Client: The target is the bacterial large ribosomal subunit protein uL24: MNKKLHIKKGDTVFVNSGEYKGKQGKVLEVLVSKDRAIVEGVNIMSKHTKPNAQSPQGGIIKKEAPIHISNLMLLDPSSGKPTRIGRKRNEKNKLVRYSKKSGEEIK

The starting minibinder is: DELEREKKEYREKFGGYLDIFTRILRNRLKKGPPTDQTYIDFNGMMRSVLRKKGYSDLEILDLLLFVIELAQ

The two are predicted to dock like this:
Amino acid sequence: MNKKLHIKKGDTVFVNSGEYKGKQGKVLEVLVSKDRAIVEGVNIMSKHTKPNAQSPQGGIIKKEAPIHISNLMLLDPSSGKPTRIGRKRNEKNKLVRYSKKSGEEIK
Amino acid sequence: DELEREKKEYREKFGGYLDIFTRILRNRLKKGPPTDQTYIDFNGMMRSVLRKKGYSDLEILDLLLFVIELAQ
Repeated sequence: MNKKLHIKKGDTVFVNSGEYKGKQGKVLEVLVSKDRAIVEGVNIMSKHTKPNAQSPQGGIIKKEAPIHISNLMLLDPSSGKPTRIGRKRNEKNKLVRYSKKSGEEIK
Repeated sequence: DELEREKKEYREKFGGYLDIFTRILRNRLKKGPPTDQTYIDFNGMMRSVLRKKGYSDLEILDLLLFVIELAQ
């Protein structure tokens, strides 16, 4: 399977479109097969928690729901602005991501 | 300006597909706010067309992100 996405777990991303446009956060999880990611502080939904031994009354929790990767852009390291990325080989001859705005590597 | 320079670069790489897909997405966005399914369907269509033309998945994703930026 050779499916690749522009984002990885741990990246800081900017939401460029949709309901959460303008927000940014850290990628908590990437759902590669579904073209979605879970981004900290983005697309927070209420989830009802059933009563259980640790929480006899239950409750409502807020949790990040997956968002489609087409809404997410990486940040340029030098300017901090949203950027598209490319791939190139670095000085160690490894294929890395780089910001198309500055040419700087995105780790 | 910078945007027109980027359009030229993408046209050199993707030919008329930049303009075709931008128009398709703009037309869809005129019909109402997009949902997650809107982007899932659009991505699927782009991949189906562009894979047959020999573009890699990474190239297709690069174009998708630019098309979304242009169509908004």

Consultant: All structures and effects on binding here are computed predictions, not measurements.

Client: In the binder's fourth helix, L58 rests against target K4 and R87, and D62 forms a salt bridge with target K100. Will L58→E/D62→E let the binder engage more strongly?

Consultant: No, less strongly, by prediction, and the mutant has no reliable placement. Losing leucine's nonpolar contact or lengthening the acid could be responsible; the effects can't be separated.

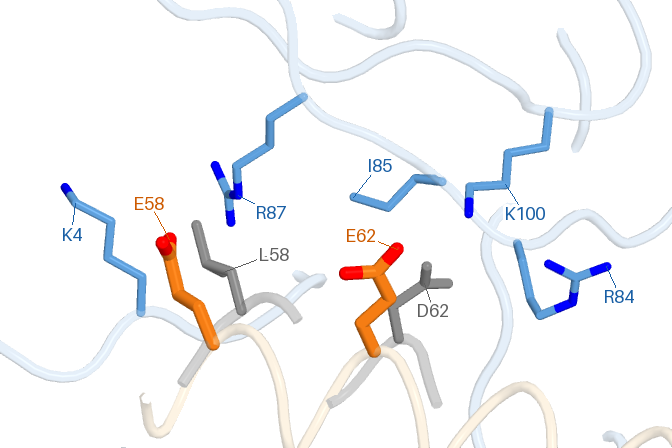
L58→E/D62→E near target K4, R87 and K100, with old side chains gray, new ones orange and target residues blue. In every panel, a dashed line is a polar contact in that particular model; only those that persist from model to model count as bonds in the text.

Client: Binder E2, in the first helix, makes no lasting contact. How would you describe the impact of E2→A?

Consultant: Negligible, the prediction suggests. Alanine makes none either, and although contacts shift along the third helix, the starting design remains the incumbent.

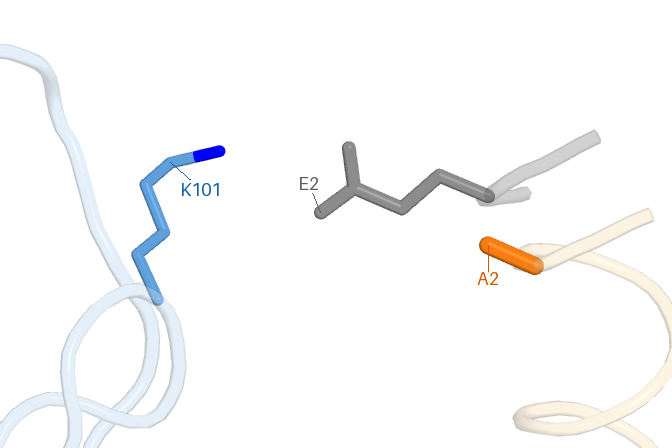
E2→A, with target K101.

Client: Binder R47, in the third helix, pairs with target D35 but lies near the positive target K3. Would R47→Q tighten or loosen the grip?

Consultant: Neither is expected. Glutamine only grazes both, so perhaps losing an attraction and a repulsion evens out.

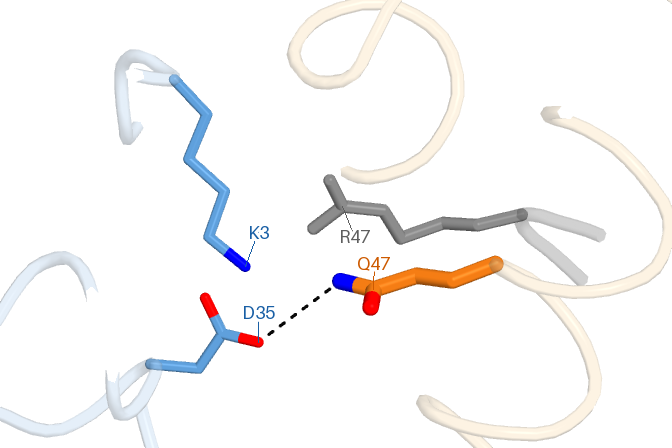
R47→Q, with target K3 and D35.

Client: Binder Y10, in the first helix, hydrogen-bonds to target R84 and K100. Will Y10→H strengthen binding?

Consultant: No, it is predicted to weaken it, leaving the docking uncertain. Histidine may suit this spot beside positive side chains poorly.

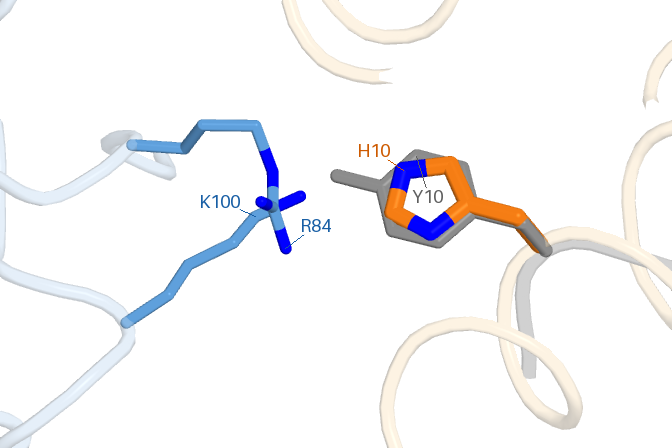
Y10→H, with target R84 and K100.

Client: Binder Y39, in the third helix, skims target S17, H68, S70 and N71, while L65, in the fourth, lies against target H6, S70 and R84. What is the impact of Y39→F/L65→M?

Consultant: Positive, according to the prediction, and this mutant becomes the incumbent. F39 settles against target N71, while M65 keeps leucine's partners and adds target M73. Shedding a hydroxyl and gaining a longer, flexible side chain may improve the fit, but neither substitution can be credited alone.

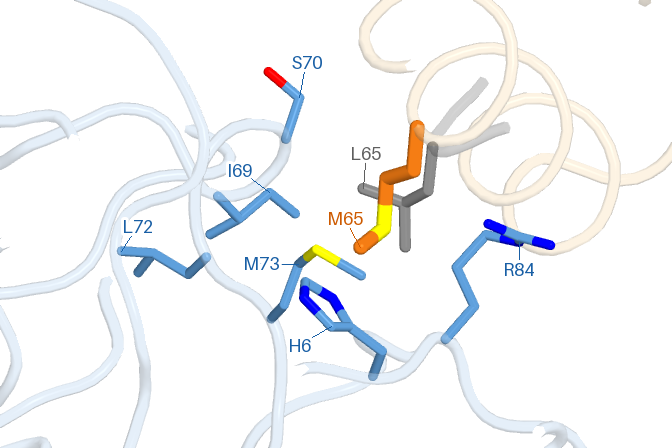
L65→M, with target H6, S70, M73 and R84.

Client: Binder D57, in the fourth helix, has no regular partner. Would D57→W tighten or loosen the grip?

Consultant: Loosen it, as modelled. Tryptophan leans on target K3, but binder F39 loses target N71 and binder L58 loses target L5. The bulky ring may gain its contact by shifting the rest of the interface.

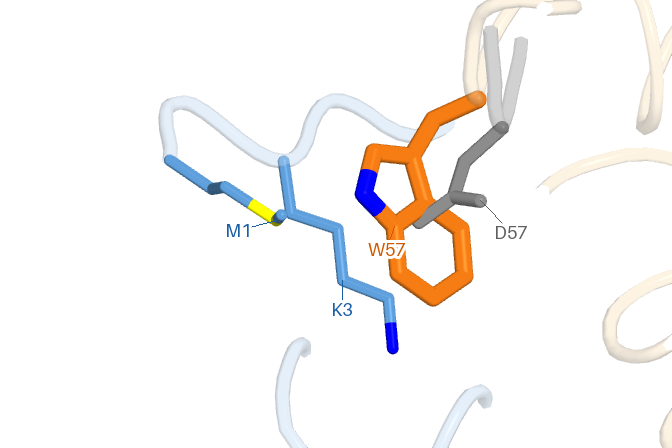
D57→W, with target M1 and K3.

Client: Binder E12, in the first helix, is also free of lasting contacts. Will E12→R make the binder engage more strongly?

Consultant: No, about as strongly, by prediction. Arginine finds no partner either, which probably explains why reversing the charge matters so little.

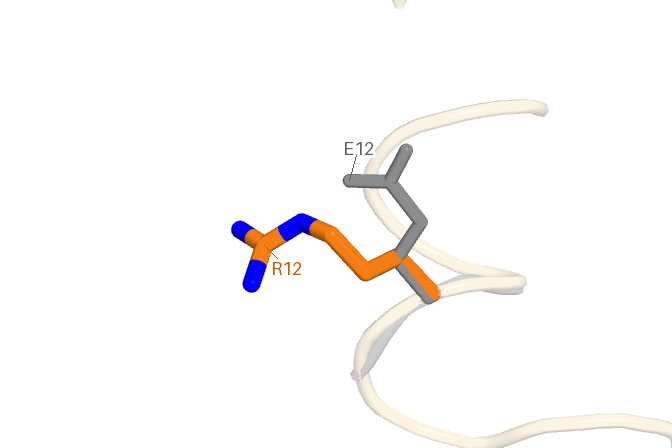
E12→R, with no target residue close enough to draw.

Client: Binder M65 nestles among target H6, S70, M73 and R84. How would M65→S affect binding?

Consultant: Very negatively, in the prediction, with no dependable binding arrangement left. Small, polar serine presumably can't fill the space that leucine or methionine occupies.

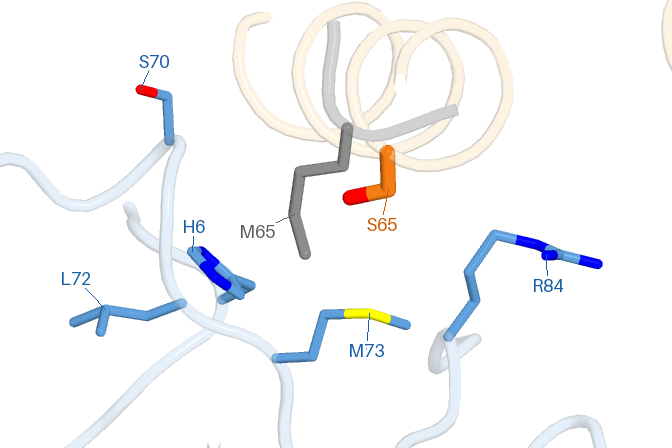
M65→S, with target H6, S70, M73 and R84.

Client: The incumbent retains Y10 and its hydrogen bonds to target R84 and K100. Would Y10→L tighten or loosen the grip?

Consultant: Neither, the modelling suggests, so tyrosine stays. Leucine makes no lasting contact, but binder E6 now rests on target R84 and K100, and binder E2 pairs with target K101, perhaps compensating. Tyrosine's hydrogen bonds thus look dispensable here, and their loss alone doesn't explain the histidine result.

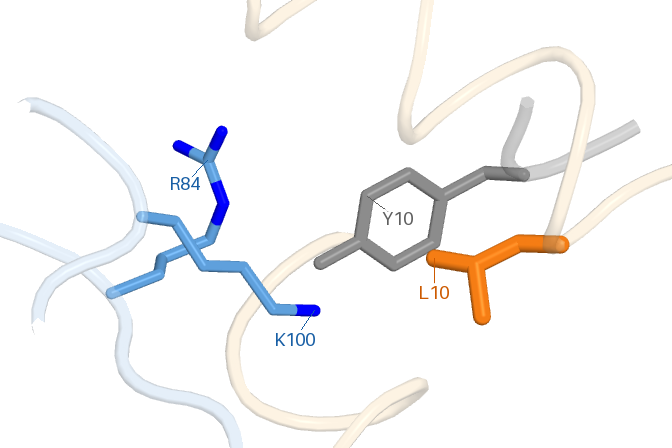
Y10→L, with target R84 and K100.

Client: Binder T35 sits in a loop without a steady partner. Will T35→Y strengthen engagement?

Consultant: No, predicted binding is far weaker, and the mutant can't be placed with confidence. The contacts don't explain this, though a large ring might crowd the target or distort the loop.

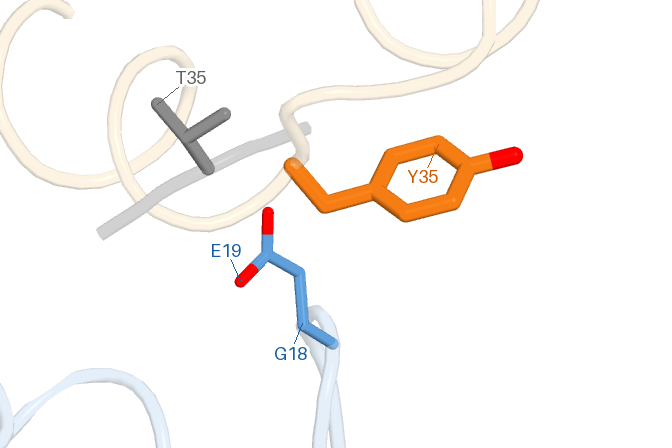
T35→Y, with target G18 and E19.

Client: Binder N43, in the third helix, lies against target H68 in the incumbent. What is the impact of N43→K?

Consultant: Negative, by prediction, with the binder's position left in doubt. Lysine may be too long here, or unwelcome near a target already rich in positive charge.

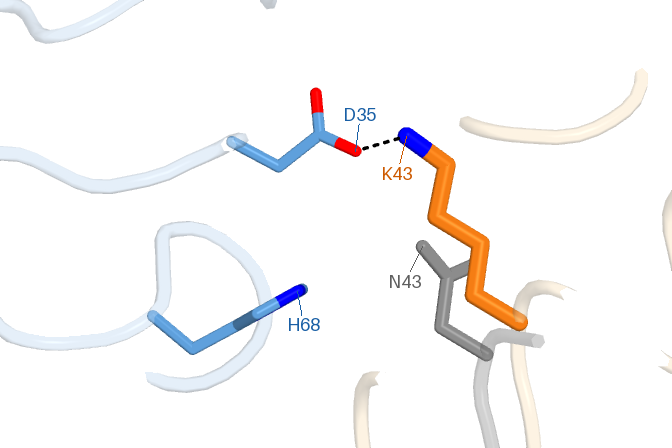
N43→K, with target D35 and H68.

Client: Binder E69, in the fourth helix, forms a salt bridge with target R84. Would E69→D tighten or loosen the grip?

Consultant: It is expected to loosen it greatly, and no convincing complex emerges. Aspartate keeps the charge but is one carbon shorter, so reach probably matters.

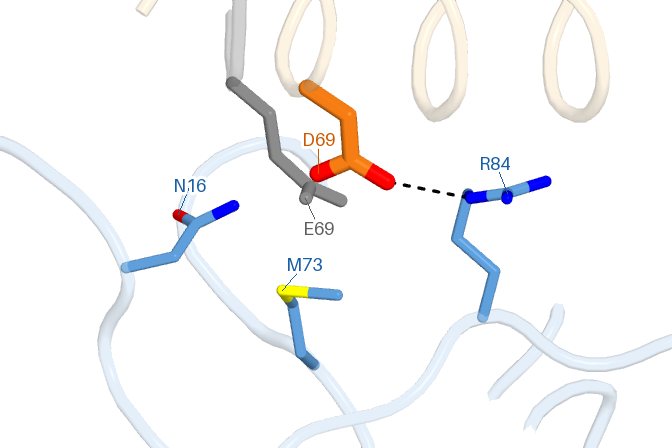
E69→D, with target N16, M73 and R84.

Client: Binder F39 presses against target N71. Will F39→N let the binder engage more strongly?

Consultant: No, less strongly, as computed. Asparagine hydrogen-bonds to target N71 and touches target H68, but that apparently doesn't replace the broad surface of an aromatic ring.

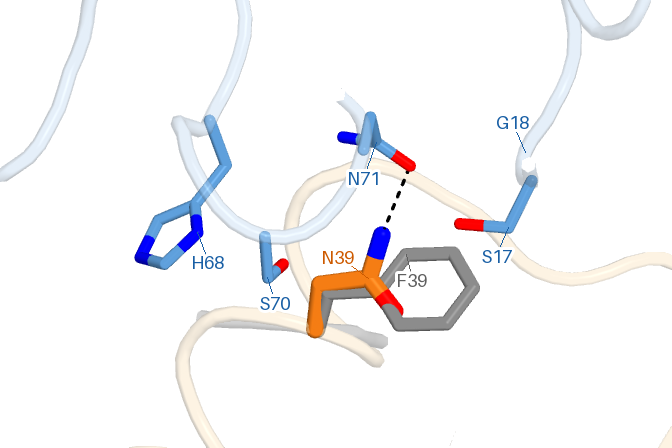
F39→N, with target S17, H68 and N71.

Client: Binder I68, in the fourth helix, rests on target S70. How would you describe the impact of I68→R?

Consultant: Strongly positive in the prediction, making this mutant the incumbent. Arginine hydrogen-bonds to the backbone of target N16 and S70, and also to the side chains of N16 and S17. Binder D36 meanwhile moves from target I67 and H68 to S17, G18 and N71. Arginine's length and hydrogen-bond donors probably satisfy polar loop groups that isoleucine cannot.

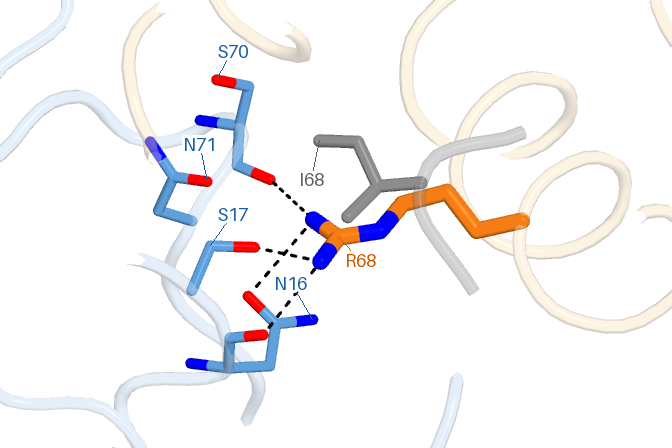
I68→R, with target N16, S17, S70 and N71.

Client: In this incumbent, E69 both lies along target R84 and pairs with its charge. Would E69→N tighten or loosen the grip?

Consultant: Loosen it sharply, by prediction, leaving no trustworthy placement. Asparagine is short like aspartate and also uncharged, which again suggests that glutamate's reach to target R84 is important.

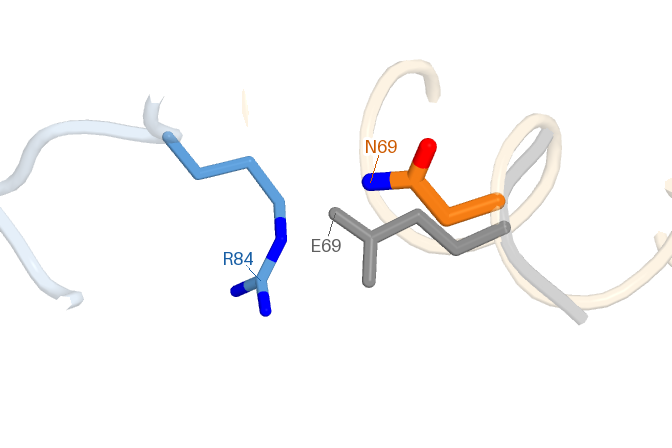
E69→N laid onto the incumbent's pose, with target R84.

Client: With R68 present, binder F39 sits against target S17. Will F39→N strengthen engagement in this setting?

Consultant: No, binding is predicted to be far weaker, and the docking becomes uncertain. The ring seems to matter in both settings, although its partner has changed.

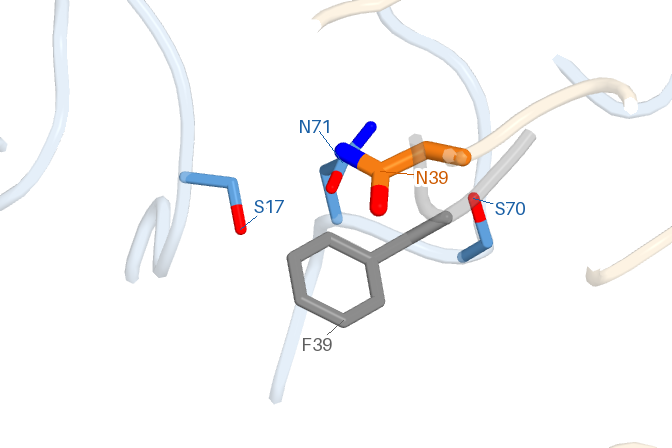
F39→N laid onto the incumbent's pose, with target S17, S70 and N71.

Client: Binder L64, in the fourth helix, just brushes target S70, and E69 holds target R84. What is the impact of L64→F/E69→N?

Consultant: Strongly negative, as modelled, with no credible arrangement on the target. E69→N alone already causes a large loss, so we learn only that phenylalanine doesn't rescue it.

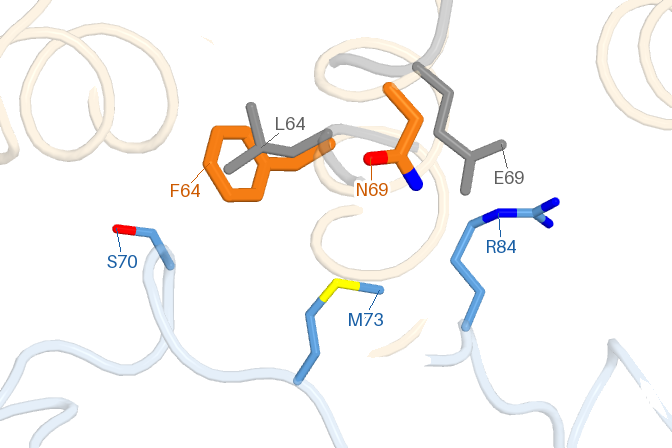
L64→F/E69→N laid onto the incumbent's pose, with target S70, M73 and R84.

Client: Which design comes out best overall?

Consultant: The one carrying Y39→F/L65→M/I68→R, which has a confidently modelled interface and is predicted to bind far better than the start: DELEREKKEYREKFGGYLDIFTRILRNRLKKGPPTDQTFIDFNGMMRSVLRKKGYSDLEILDLLMFVRELAQ

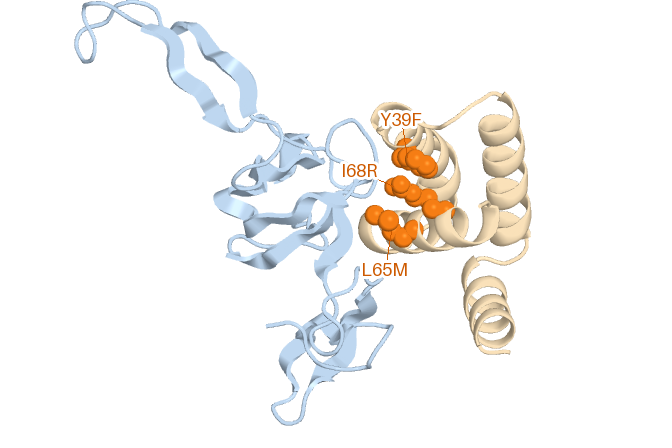
The whole final complex, with the target pale blue, the binder pale orange and the substituted side chains as orange spheres.

Client: What does this target want from a binder?

Consultant: The predictions favor an interface centered on the binder's fourth helix. Position 68 does best with arginine donating hydrogen bonds to target N16, S17 and S70. Position 65 wants a sizeable nonpolar side chain against target S70, M73 and R84, and position 69 wants glutamate reaching target R84. In the third helix, an aromatic ring is favored at 39, beside target S17.

Binder L58 and L61 add packing around target H6, while binder E6 and D62 pair with target R84 and K100, respectively, though none of these is tested alone. Binder positions 2, 12 and 47 tolerate the substitutions tried, and 10 accepts leucine but not histidine.

The predictions argue against short side chains at binder positions 39, 65 and 69, bulky rings at 35 and 57, lysine at 43, and glutamates at 58 and 62 together.